# Binding a helical surface on a cyanobacterial HIT domain-containing protein

Oily side chains gain from being hidden from water, while charged ones pay for burial unless they find a partner. This site on a HIT domain-containing protein from Cyanobacteriota sets the two kinds side by side, with aromatic and aliphatic residues among arginine and lysine on a helical stretch. An 81-residue minibinder has to accommodate both. All structures here are computed, so every effect on binding is a prediction and not a measurement.

Target sequence: MAFIGGNESVLVSGCLACNVLAGKVKAPGGTIYEDDYWIVEHSLVPVLLSGYLIIKLKRHCENLADLTPQEAIALGPIIRKTCLALSRVMKPAKIHVCSWGEQVQHIHFHVIPRAWDMPVGNLQLLIYLRFKKLANQLSFGKWISAEAAAAVAAKVRHEIEHL

Starting binder: GLKITVLLLVANLINNEEIKKEIKARAPEIKEKGAAKAVREALKKLEADDDEDEDVKEYLKENEEDILLFFAAVKIKLEEQ

Each variant changes binder residues and is compared with the parent sequence, the best design so far.

## The acidic loop and its flanking helices

Problem: Binder Val39 rests on target Leu138, and Asp50 forms salt bridges with target Arg130 and Lys133. What does p.Val39Met + p.Asp50Leu do?

Solution: The variant comes out far behind in the prediction, with no reliable binding pose. Leucine cannot pair with positive charges, a plausible cause, although the longer methionine may contribute.

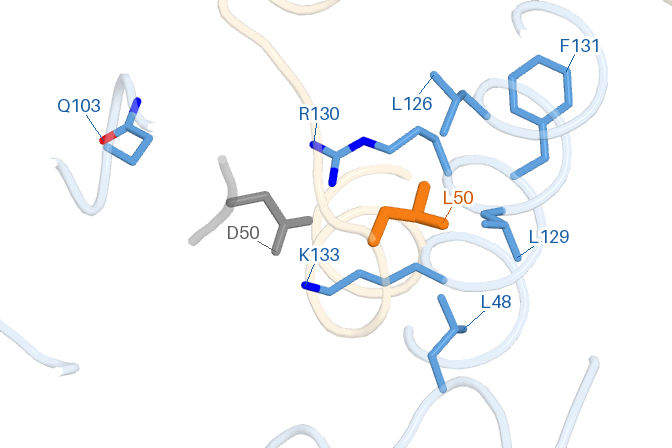
p.Asp50Leu laid onto the earlier pose near target Arg130 and Lys133, with the old side chain gray, the new one orange and target residues blue. Throughout, dashed lines are the polar contacts of just the one model drawn; only those that persist from model to model count as bonds in the text.

Problem: Binder Asp49 grazes target Lys133, while Asp53 lies against target Trp100 and Leu126. How does p.Asp49Tyr + p.Asp53Ser fare?

Solution: It is a poorer predicted binder. Tyr49 finds no steady partner, and Ser53 keeps only Trp100. Binder Leu46 gains target Leu134 but loses its backbone hydrogen bond to target Arg130, and binder Ile14 leaves target Phe131. The looser fit around the loop may be responsible.

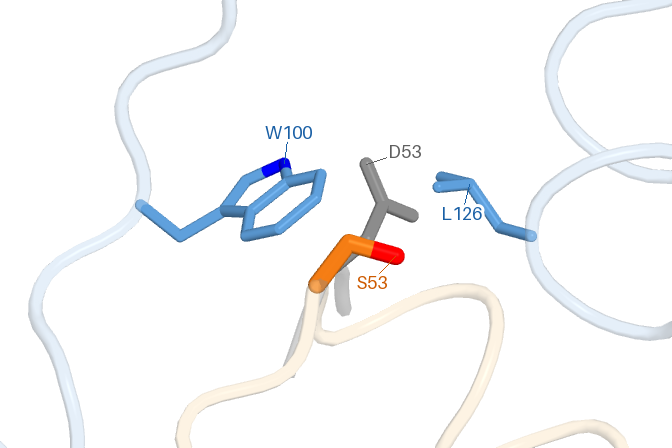
p.Asp53Ser beside target Trp100 and Leu126.

Problem: Binder Glu54 sits near the like charge of target Glu102, and Val56 touches target Leu126 and Arg130. What follows from p.Glu54Asp + p.Val56Ile?

Solution: These changes are expected to reduce affinity sharply, and the model cannot place the binder with confidence. Aspartate keeps the negative charge, while isoleucine may overfill the space valine occupies.

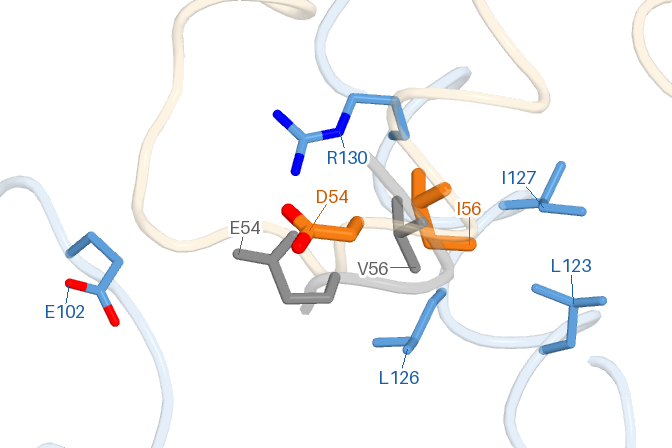
p.Glu54Asp and p.Val56Ile with target Glu102, Leu126 and Arg130.

Problem: Binder Glu52 leans on target Arg130, and Tyr59 on target Ile127. What is the effect of p.Glu52Asp + p.Tyr59Met?

Solution: The result is a much poorer predicted binder with an uncertain pose. The shorter acid may reach Arg130 less well, and methionine lacks tyrosine's broad ring.

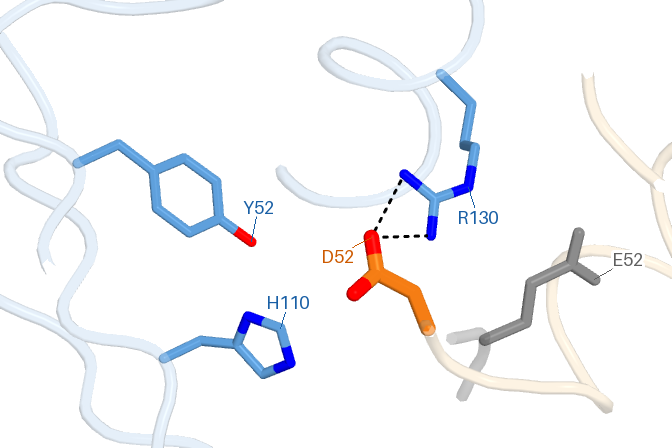
p.Glu52Asp near target Tyr52, His110 and Arg130.

Problem: Binder Ala42 meets target Leu138. Leu46 nestles against target Arg130 and Lys133, with a backbone hydrogen bond to the former. Where does p.Ala42Glu + p.Leu46Ile land?

Solution: It falls far behind in the prediction, and no dependable complex emerges. Glutamate brings bulk and charge to an oily contact, while isoleucine branches closer to the backbone than leucine. Either could upset the fit.

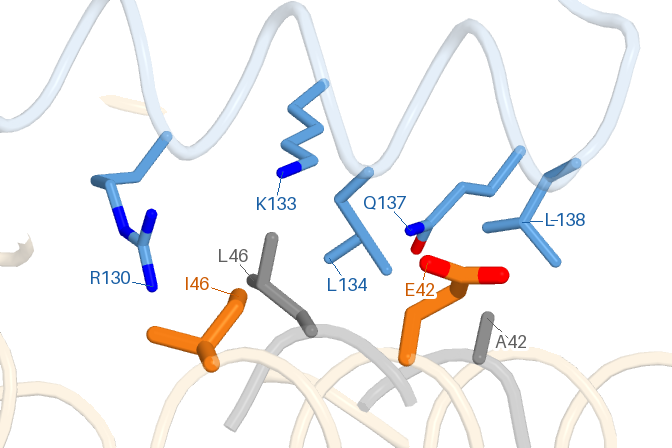
p.Ala42Glu and p.Leu46Ile laid onto the earlier pose near target Arg130, Lys133 and Leu138.

## The hydrophobic face and its borders

Problem: Binder Ile4 covers target Tyr128, and Val56 contacts target Leu126 and Arg130. How does p.Ile4Arg + p.Val56Leu compare?

Solution: Predicted affinity drops steeply, leaving the binder's placement unresolved. A larger residue at 56 again accompanies a loss, suggesting tight space, though the new charge at 4 could also matter.

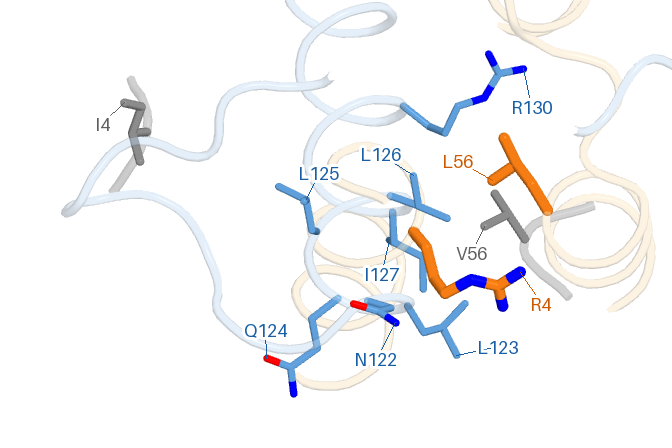
p.Ile4Arg and p.Val56Leu laid onto the earlier pose near target Gln124, Leu126 and Arg130.

Problem: In the binder's last helix, Ile67 touches target Phe131 and Leu78 touches target Phe140. What comes of p.Ile67Gly + p.Leu78Lys?

Solution: The variant is a far poorer predicted binder, without a credible pose. Both changes probably weaken the covering of aromatic rings, and glycine also tends to destabilize helices.

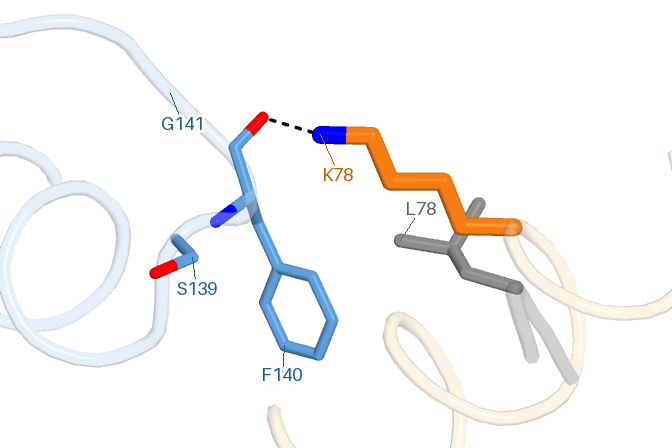
p.Leu78Lys beside target Ser139, Phe140 and Gly141.

Problem: Binder Gly1 has no steady partner, Lys45 brushes target Gln137, and Asp53 meets target Trp100 and Leu126. What about p.Gly1Asn + p.Lys45Ser + p.Asp53Trp?

Solution: The combination is expected to reduce affinity greatly, and the modelled pose is unreliable. Tryptophan may be too large for this loop position, but its effect is not isolated.

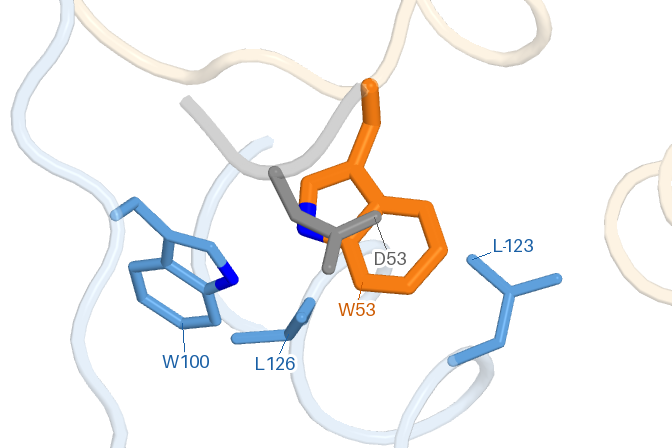
p.Asp53Trp with target Trp100, Leu123 and Leu126.

Problem: Binder Ile14 touches target Phe131, and Val56 touches target Leu126 and Arg130. Phe71 sits among target Phe131, Leu134, Ala135, Leu138 and Phe140. How does p.Ile14Phe + p.Val56Leu + p.Phe71Tyr perform?

Solution: It trails far behind in the prediction, with no convincing arrangement. Every change adds bulk, and tyrosine's hydroxyl may lack a partner in the oily hollow around 71.

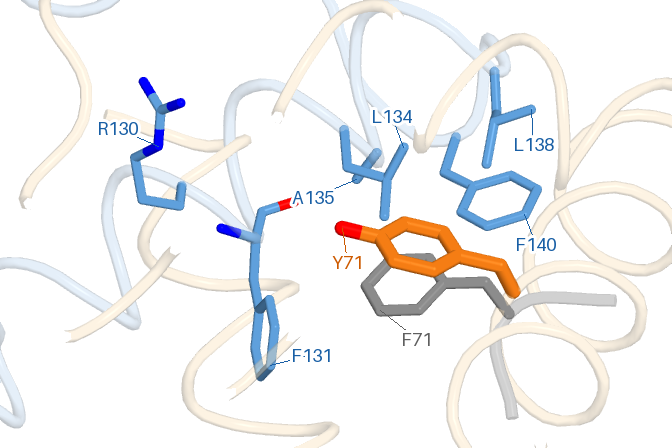
p.Phe71Tyr laid onto the earlier pose among target Phe131, Leu134, Leu138 and Phe140.

Problem: Binder Ala42 adjoins target Leu138, and Glu52 adjoins target Arg130. What happens with p.Ala42His + p.Glu52Leu?

Solution: Predicted binding is much weaker, and the pose cannot be trusted. Like the earlier changes at these positions, this pair suggests that 42 needs to be small, that 52 needs a long acid, or both.

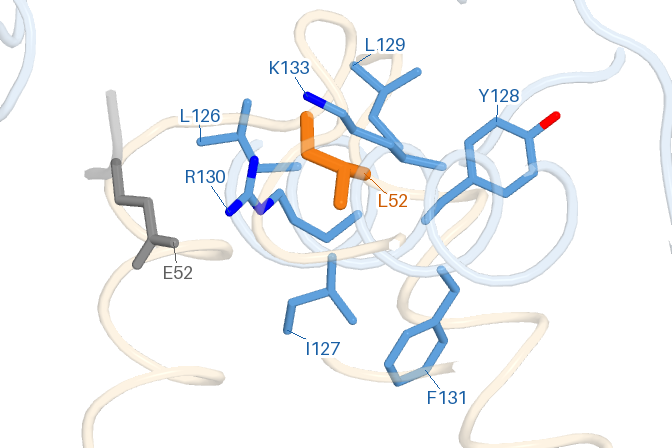
p.Glu52Leu laid onto the earlier pose near target Leu126, Arg130 and Lys133.

## The first helix and the loop

Problem: Binder Leu8 lies against target Pro119, and Ile14 against target Phe131. What does p.Leu8Glu + p.Ile14Glu bring?

Solution: This variant comes out ahead in the prediction and becomes the parent sequence. Glu8 has no steady contact, and Glu14 only skims target Gln124 and Ile127. Binder Val6 now meets target Tyr128, Phe131 and Lys132, while binder Leu7 leaves Lys132. The glutamates may favor facing water, settling the helix into a different fit.

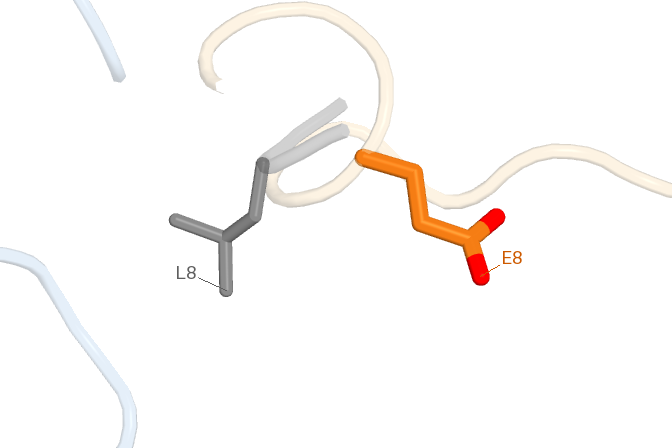
p.Leu8Glu with the old binder laid onto the new pose, and no target residue close enough to draw.

Problem: In this parent sequence, binder Asp53 touches target Leu126, and Lys57 has no steady contact. What results from p.Asp53Pro + p.Lys57Arg?

Solution: The pair is expected to enhance affinity and is carried forward. Pro53 rests on target Trp100 as well as Leu126, while Arg57 grazes target Gln103. Proline's compact, nonpolar ring plausibly suits this patch and stiffens the loop, though arginine may share the credit.

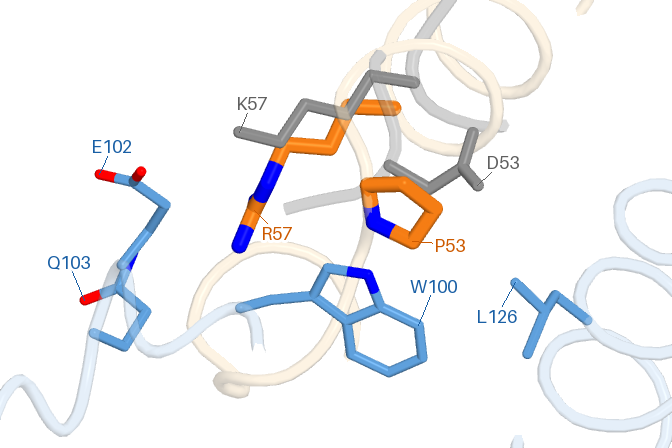
p.Asp53Pro and p.Lys57Arg near target Trp100, Gln103 and Leu126.

Problem: Binder Val10 now contacts target Phe131, Ile19 has no steady partner, and Asp49 forms a salt bridge with target Lys133. How does p.Val10Leu + p.Ile19Leu + p.Asp49Ser do?

Solution: It comes out about level in the prediction, so the parent sequence stays. Leu10 adds target Tyr128, Leu19 remains unengaged, and Ser49 hydrogen bonds to Lys133. Binder Asp51 gains a hydrogen bond to the backbone of target Gln103. The added contacts may offset the lost salt bridge.

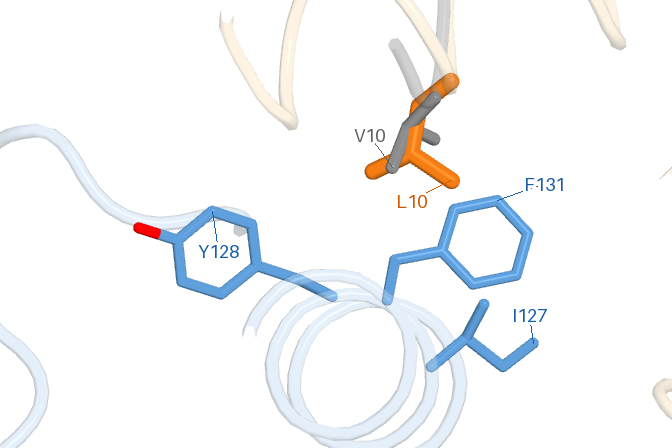
p.Val10Leu beside target Ile127, Tyr128 and Phe131.

## Around the target's phenylalanines

Problem: Binder Val10 touches target Phe131, Glu14 brushes target Ile127, and Lys75 lies along target Phe140. What is the outcome of p.Val10Ile + p.Glu14Phe + p.Lys75Glu?

Solution: It is a much poorer predicted binder and yields no firm pose. Phenylalanine at 14 may undo the first helix's new fit, or glutamate at 75 may cover Phe140 less well than lysine's longer carbon chain.

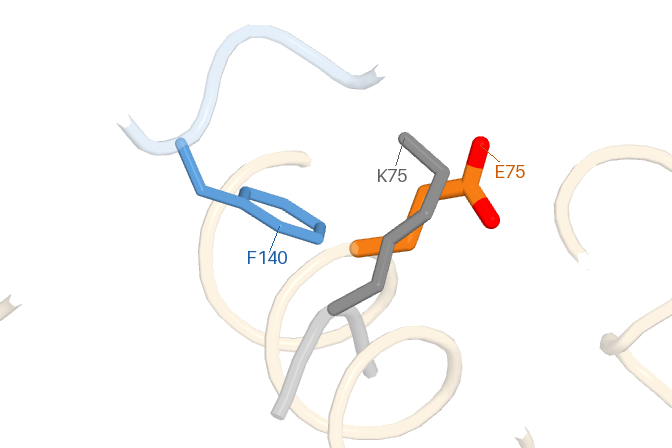
p.Lys75Glu next to target Phe140.

Problem: Binder Leu2 has no steady contact, Leu46 sits against target Arg130 and Lys133, and Phe71 fills the hollow between target Phe131 and Phe140. How does p.Leu2Phe + p.Leu46Glu + p.Phe71Tyr turn out?

Solution: A large loss of affinity is expected, and the placement is uncertain. Although glutamate could pair with the nearby positive charges, 46 may need leucine's shape. The hydroxyl at 71 is again a suspect.

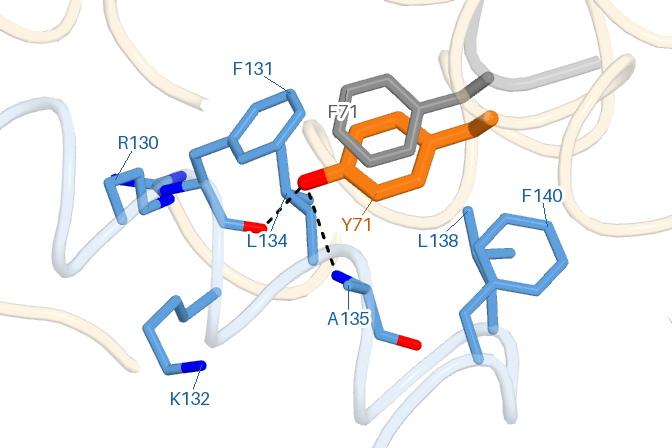
p.Phe71Tyr among target Phe131, Leu134, Leu138 and Phe140.

Problem: Binder Leu13 meets target Phe131, Pro53 meets target Trp100 and Leu126, and Phe71 occupies its hollow. What does p.Leu13Tyr + p.Pro53Tyr + p.Phe71Arg give?

Solution: The prediction puts it far behind, with no well-defined complex. Arginine would bury a charge among oily residues, and tyrosine at 53 may crowd the loop, as suspected for tryptophan.

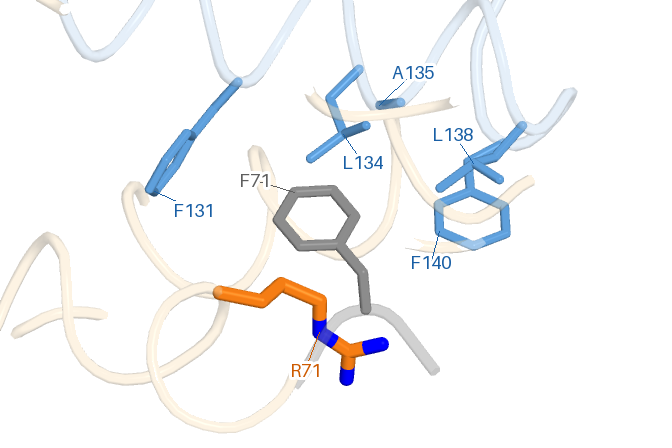
p.Phe71Arg laid onto the earlier pose among target Phe131, Leu134, Leu138 and Phe140.

Problem: Binder Val10 touches target Phe131, Ile19 lacks a steady partner, and Val74 rests on target Phe140. Where does p.Val10Leu + p.Ile19Leu + p.Val74Ala stand?

Solution: It is a better predicted binder and becomes the parent sequence. Leu10 spans target Tyr128 and Phe131, Leu19 stays unengaged, and Ala74 only skims Phe140. The same leucines earlier gave a level result alongside Ser49, so keeping Asp49, adding helix-friendly Ala74, or both may make the difference.

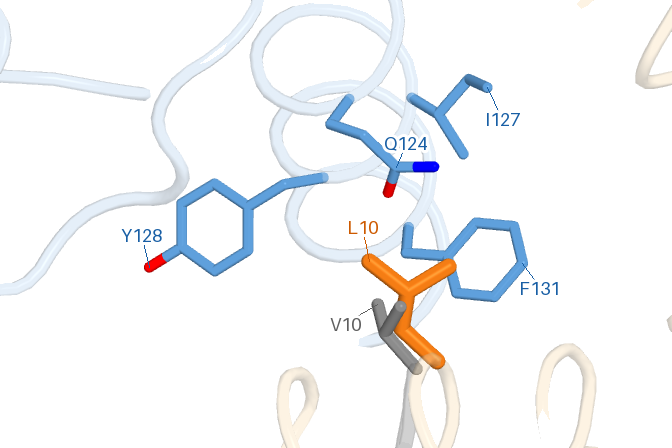
p.Val10Leu with target Gln124, Tyr128 and Phe131.

Problem: Binder Ala38 grazes target Leu138, Lys45 grazes target Gln137, and Leu60 lies against target Arg130. What does p.Ala38Val + p.Lys45Leu + p.Leu60Tyr do?

Solution: It comes out behind in the prediction and is not kept. Val38 and Leu45 remain marginal. Tyr60 touches target Ile127, Arg130 and Phe131, hydrogen bonding to the backbones of Ile127 and Phe131. Binder Leu9 gains Phe131 and Ala74 settles on target Phe140, but binder Tyr59 and Ile67 both lose Phe131. The new ring may displace packing worth more than it adds.

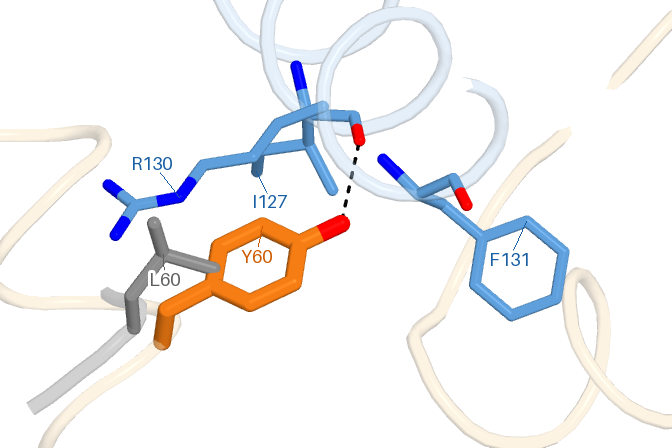
p.Leu60Tyr beside target Ile127, Arg130 and Phe131.

## The whole interface

The best design carries p.Leu8Glu + p.Val10Leu + p.Ile14Glu + p.Ile19Leu + p.Asp53Pro + p.Lys57Arg + p.Val74Ala. It comes out far ahead of the start in the prediction, with a confidently modelled interface.

Final binder: GLKITVLELLANLENNEELKKEIKARAPEIKEKGAAKAVREALKKLEADDDEPEDVREYLKENEEDILLFFAAAKIKLEEQ

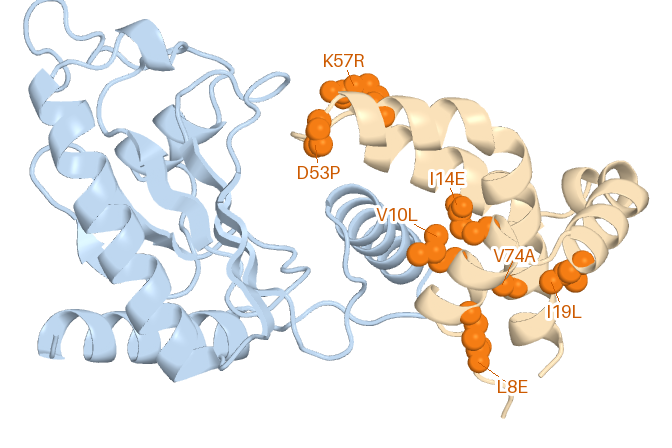
The final complex, with the target pale blue, the binder pale orange and side chains that differ from the start as orange spheres.

The predictions favor a close-fitting hydrophobic cover for the target's helical face. Binder Val6, Leu7 and Leu10 shield target Tyr128, while Val6, Leu10, Leu13, Tyr59 and Ile67 surround target Phe131. Binder Phe71 fills the neighboring hollow, Val39, Ala42 and Leu43 line target Leu134 and Leu138, and Lys75 and Leu78 cover target Phe140. Positions 8 and 14 accept water-loving glutamate.

At the charged edge, the favored binder pairs Asp50 with target Arg130 and Lys133, and Glu52 with Arg130, with Leu46, Val56 and Leu60 packed alongside. Binder Asp51 hydrogen bonds to target His108 and His110 and to the backbone of target Gly101 and Glu102. Compact Pro53 suits target Trp100 and Leu126.

Because the changes come in groups, individual effects remain inferences. Still, the predictions argue against extra bulk at binder positions 42 and 56, large aromatic rings at 14 and 53, polar groups at 71, replacing Leu46, and disturbing the acids at 50 and 52.